Researcher: The target is a DUF4221 domain-containing protein from Tannerella, and the design is a 69-residue minibinder.

Target sequence: MKQFCLILAGVLMVLSCSHEKKVTEKKKSPEAIIGMEKDTLSIDLDDTSLPHYHTLAAFSLNTNDYLIGYNDQTHALDVFDFTNGVVRDIKLYREGRQAVAGEINELYATSLDSIWILADKTVYLFDTAGIIHEKHELTVDEGEYIINTSNYSNASIRLYFNAHSQSMYYVTLKMGDEPIFYINEADLRQGKHKKIVLPYTGAEQGVGHLYGWMQHPNVTYHFPLVIYNFPFNSNVYTIDLHSGIVKTYGADSRYTRNTASETHSATMEDWYRHLIENVHFYEVNYDLYRKRYYRLHVNGIDFTAGMAIDKQLFKKQLFLTVFDQDLNVIDEFPLSNDTYNLNGGWGVFEKGFFIIKDHPNAEFPDDDKMRYDVFRFG

Starting binder: MEKLDVDEAMELFDEMMDEVIDELDEPDFEETFEEILEEVMEYTDDDDKPAVQYLILNKFLYYYFKRRR

What is the site like?

Modeller: It combines target helices, strands and loops, with many aromatic and other hydrophobic side chains and some polar and acidic ones. The binder meets it mainly through helix 3, helped by helices 1 and 2. Every structure and binding effect described here is a computational prediction rather than a measurement.

Researcher: What does the first round, N58L + R69N, do to the binder?

Modeller: It is predicted to bind worse, so the start remains the working design. Binder N58 had a backbone hydrogen bond with target N154, and binder R69 a salt bridge with target D72. The variant cannot be placed reliably, leaving its new contacts unknown.

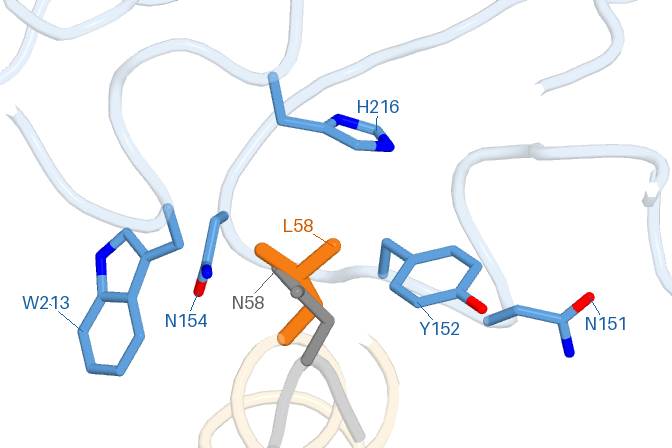
N58L near target N154 and H216, with the old side chain gray, the new one orange and target residues blue. Only one of the repeated predictions is pictured each time, with dashes for its possible hydrogen bonds; only those that persist from model to model count as bonds in the text.

Researcher: And Q53E, in helix 3?

Modeller: It comes out about level in the prediction and is not kept. Neither glutamine nor glutamate holds a lasting target contact here, which may explain the indifference.

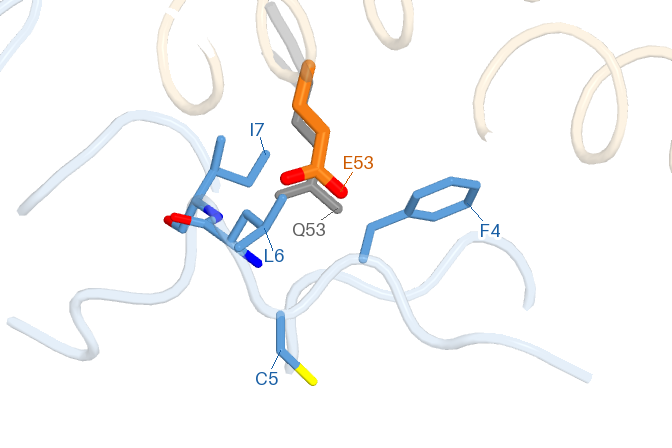
Q53E with target F4, C5, L6 and I7.

Researcher: What about V6A + F65N?

Modeller: That is a far poorer predicted binder. Binder V6 lay against target Y145, and binder F65 against target L313 and N343. Both substitutions remove hydrophobic surface, a plausible cost, but no dependable bound arrangement emerges to explain it.

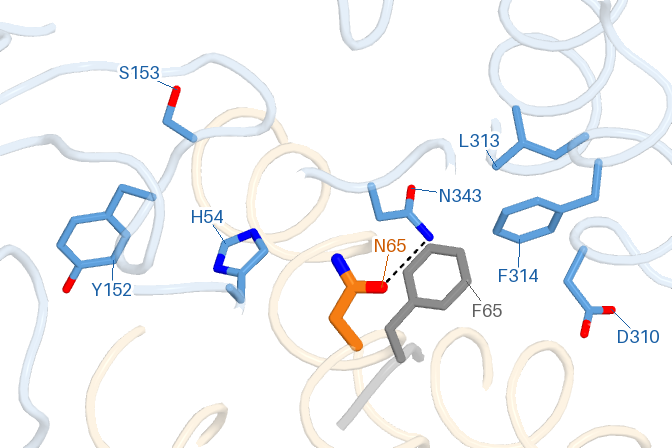
F65N with target residues including L313, F314 and N343.

Researcher: How does F65V fare alone?

Modeller: It comes out behind in the prediction and is dropped. Valine touches target N151 and Y152 instead of L313 and N343, suggesting that this helix 3 position needs phenylalanine's reach.

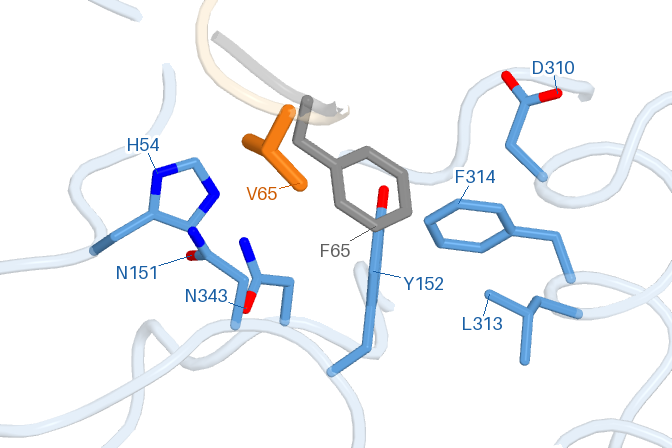
F65V among target N151, Y152, L313 and N343.

Researcher: What happens with N58Y + R68K?

Modeller: Predicted binding is about unchanged, and the working design stays. Tyrosine keeps the backbone bond to target N154 and adds packing against target W213 and hydrogen bonds to target H216 and the A155 backbone. Lysine preserves arginine's salt bridge with target D310. The added contacts bring no evident benefit.

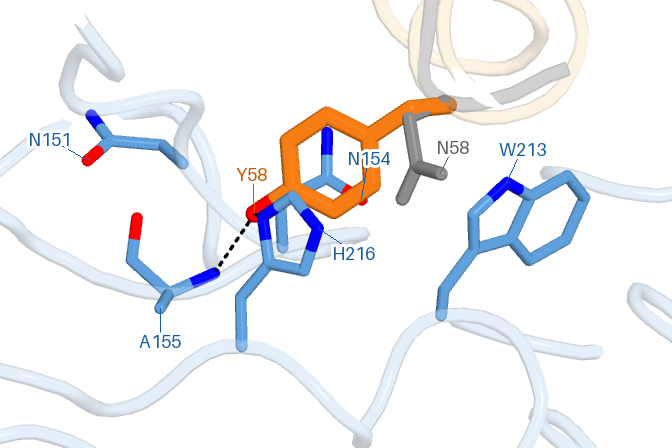
N58Y beside target N154, A155, W213 and H216.

Researcher: And Q53W + L61W?

Modeller: The pair is predicted to bind worse and is set aside. Binder W53 newly reaches target A266 and W271. Binder W61 keeps leucine's contacts with target W213 and L275 and spreads onto Y152, I309 and L313. Meanwhile binder Y64 loses target I309 and binder F65 loses target L313, so the bulky ring may displace its neighbours.

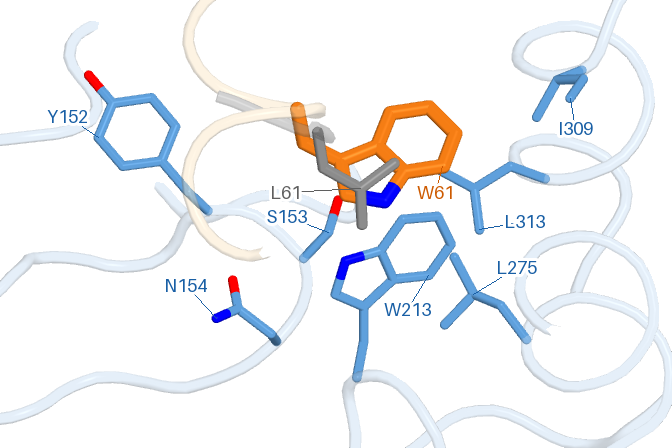
L61W amid target W213, L275, I309 and L313.

Researcher: What does F60V do?

Modeller: It is predicted to bind better and becomes the working design. From helix 3, valine meets the same target residues as phenylalanine: W213, M268 and Y272. Elsewhere, binder Y62 trades packing on target N151 for a hydrogen bond to target E103. Binder E26 no longer sits near the like-charged target D310, though binder E30 loses its hydrogen bond to target Y272. Perhaps the smaller side chain lets the helix settle more comfortably.

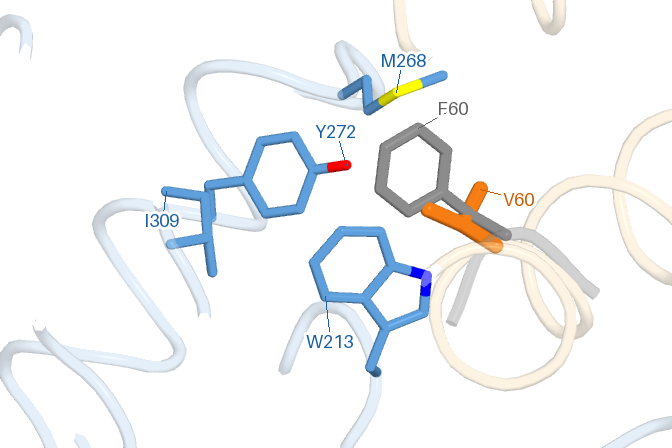
F60V with target W213, M268 and Y272.

Researcher: How about A51I + L57V?

Modeller: This is a poorer predicted binder, so neither is kept. Isoleucine extends alanine's contact with target M175 to Y145 and L173, while valine retains leucine's backbone bond to target W213 and packing against target W271. These contacts do not explain the decline.

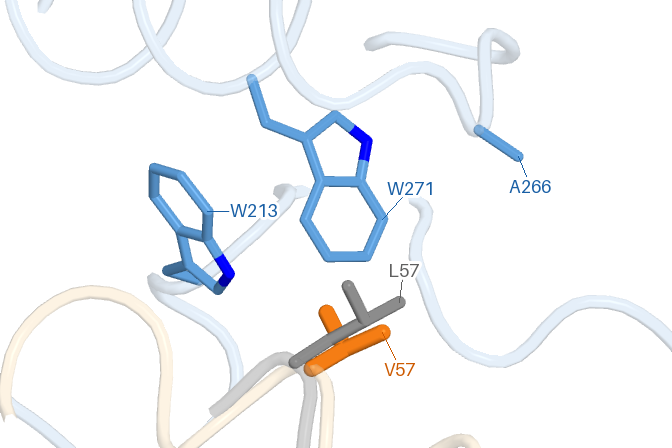
L57V near target W213, A266 and W271.

Researcher: And F65M + R69Q?

Modeller: They come out behind in the prediction. Methionine keeps target D310 and N343 but loses L313 and F314, which phenylalanine touches in the working design. Glutamine, being neutral, gives up the salt bridge to target D72. Either loss could matter.

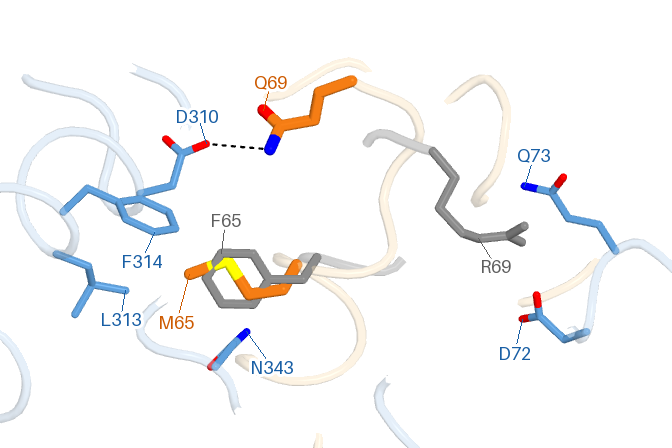
F65M + R69Q with target D72, L313 and F314.

Researcher: What comes of Y64F + R69D?

Modeller: The variant is predicted to bind worse and is dropped. Without its hydroxyl, binder position 64 still rests against target I309 and D310 but no longer hydrogen-bonds to them. Aspartate cannot replace arginine as a partner for the acidic target D72. The two effects cannot be separated.

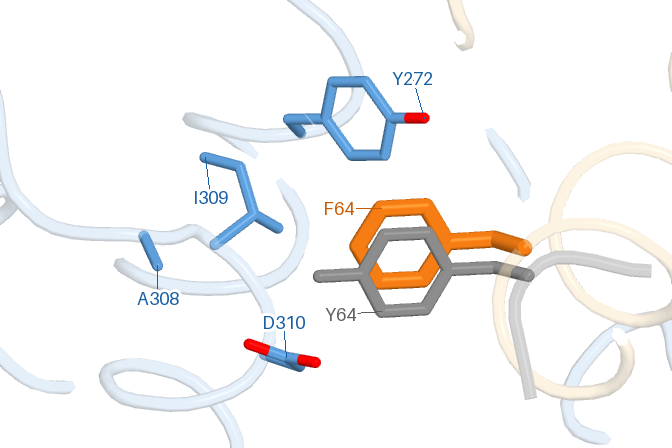
Y64F beside target Y272, I309 and D310.

Researcher: What about L55F + R68L?

Modeller: That is a better predicted binder, and both join the working design. Where binder L55 touched only target Y145, phenylalanine also covers target L173, both in strands. Binder L68 lies against target D310 in place of arginine's salt bridge. Binder Y54 gains target Q215, while binder A51 and Y62 lose target M175 and E103, respectively. Broader hydrophobic coverage may outweigh the losses, though neither substitution is isolated.

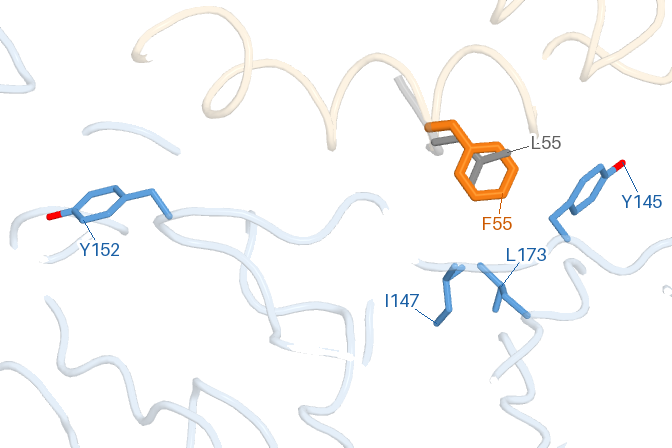
L55F with target Y145, I147 and L173.

Researcher: And D47T + L61D?

Modeller: It comes out far behind in the prediction. Binder position 47 has no persistent target contact either way. Binder L61 nestled against target W213, Y272 and L275, whereas aspartate turns to target Y152 and S153, hydrogen-bonding with the serine. Putting a charge into a hydrophobic patch is the likely cost.

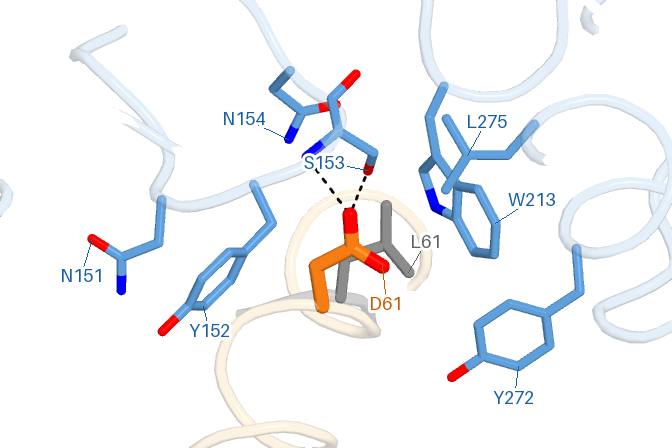
L61D among target S153, W213, Y272 and L275.

Researcher: How does E30K + Y64E do?

Modeller: It is predicted to bind about as well and is not adopted. Lysine, in helix 2, keeps target M268 and adds E269. Binder E64 abandons tyrosine's bonds to target I309 and D310 for a hydrogen bond to target Y272, while binder R67 forms a salt bridge with target D310. These replacements may compensate.

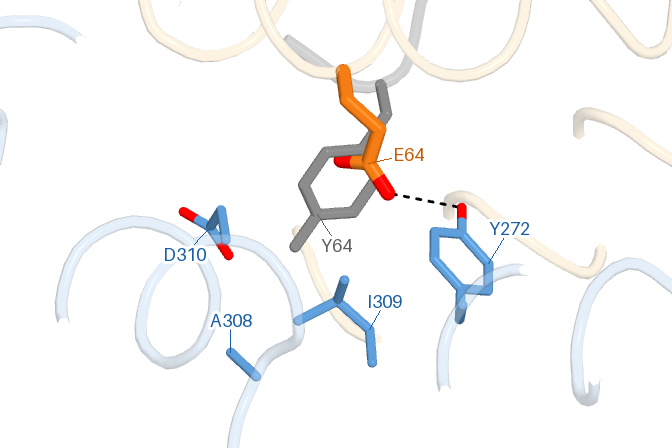
Y64E near target Y272, I309 and D310.

Researcher: And E30F + Y64A, at the same positions?

Modeller: That pair is predicted to bind far worse and is discarded. Binder position 30 moves from target M268 to Y272 and I309, and alanine keeps none of tyrosine's contacts. Here no new partner for target D310 appears, which may account for the difference.

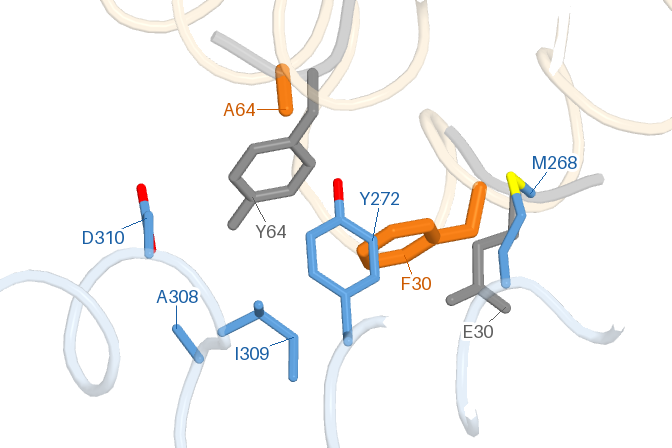
E30F + Y64A with target M268, Y272, I309 and D310.

Researcher: What happens with E30D + L57M?

Modeller: It comes out ahead in the prediction, and both are carried forward. Aspartate keeps target M268 and gains packing and a hydrogen bond with target Y272. Flexible methionine retains leucine's contacts with target W213 and W271 and also reaches M268. Binder N58 adds a hydrogen bond to target N154. Both substitutions may improve the fit against the target's helical patch, but their shares are unknown.

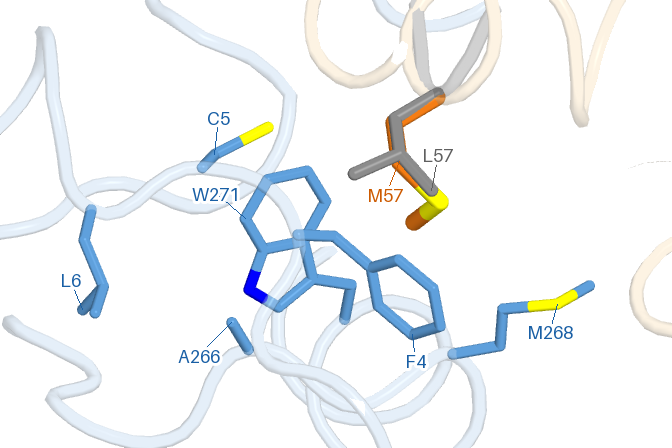
L57M beside target A266, M268 and W271.

Researcher: What does F55V do?

Modeller: It gives a poorer predicted binder, so phenylalanine stays. Valine holds target Y145 but loses L173. The binder shifts, and its Y54 and N58 lose their hydrogen bonds to target H216 and N154, respectively. The larger ring seems to help position helix 3.

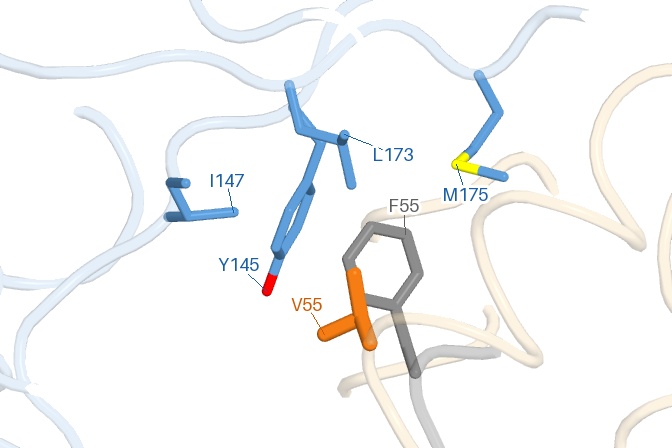
F55V with target Y145, L173 and M175.

Researcher: Which design is best overall?

Modeller: The one carrying E30D + L55F + L57M + F60V + R68L. It is predicted to bind far better than the start, with a confidently modelled interface.

Final binder: MEKLDVDEAMELFDEMMDEVIDELDEPDFDETFEEILEEVMEYTDDDDKPAVQYFIMNKVLYYYFKRLR

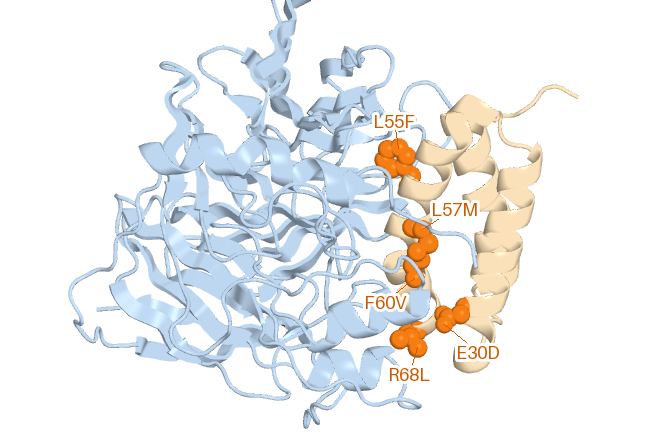
The whole final complex, with the target pale blue, the binder pale orange and side chains that differ from the start as orange spheres.

Researcher: What does this target want from a binder?

Modeller: The predictions favor a helix 3 face with carefully sized hydrophobic side chains. The clearest evidence comes from single substitutions: phenylalanine beats valine at binder 55, against target Y145 and L173, and at binder 65, by target L313. Yet valine beats phenylalanine at binder 60, against target W213, M268 and Y272. Paired substitutions less directly support methionine at binder 57, leucine at 61 and 68, and aspartate at 30 in helix 2.

Around that face, the favored design has hydrogen bonds from binder Y54 to target H216, binder N58 to target N154, and binder Y64 to target I309 and D310, plus a salt bridge from binder R69 to target D72. The predictions disfavor shrinking binder 55 or 65. On the evidence of pairs, they also disfavor aspartate or tryptophan at binder 61, replacing arginine at 69, and removing the hydrogen bonds at 64 without compensation.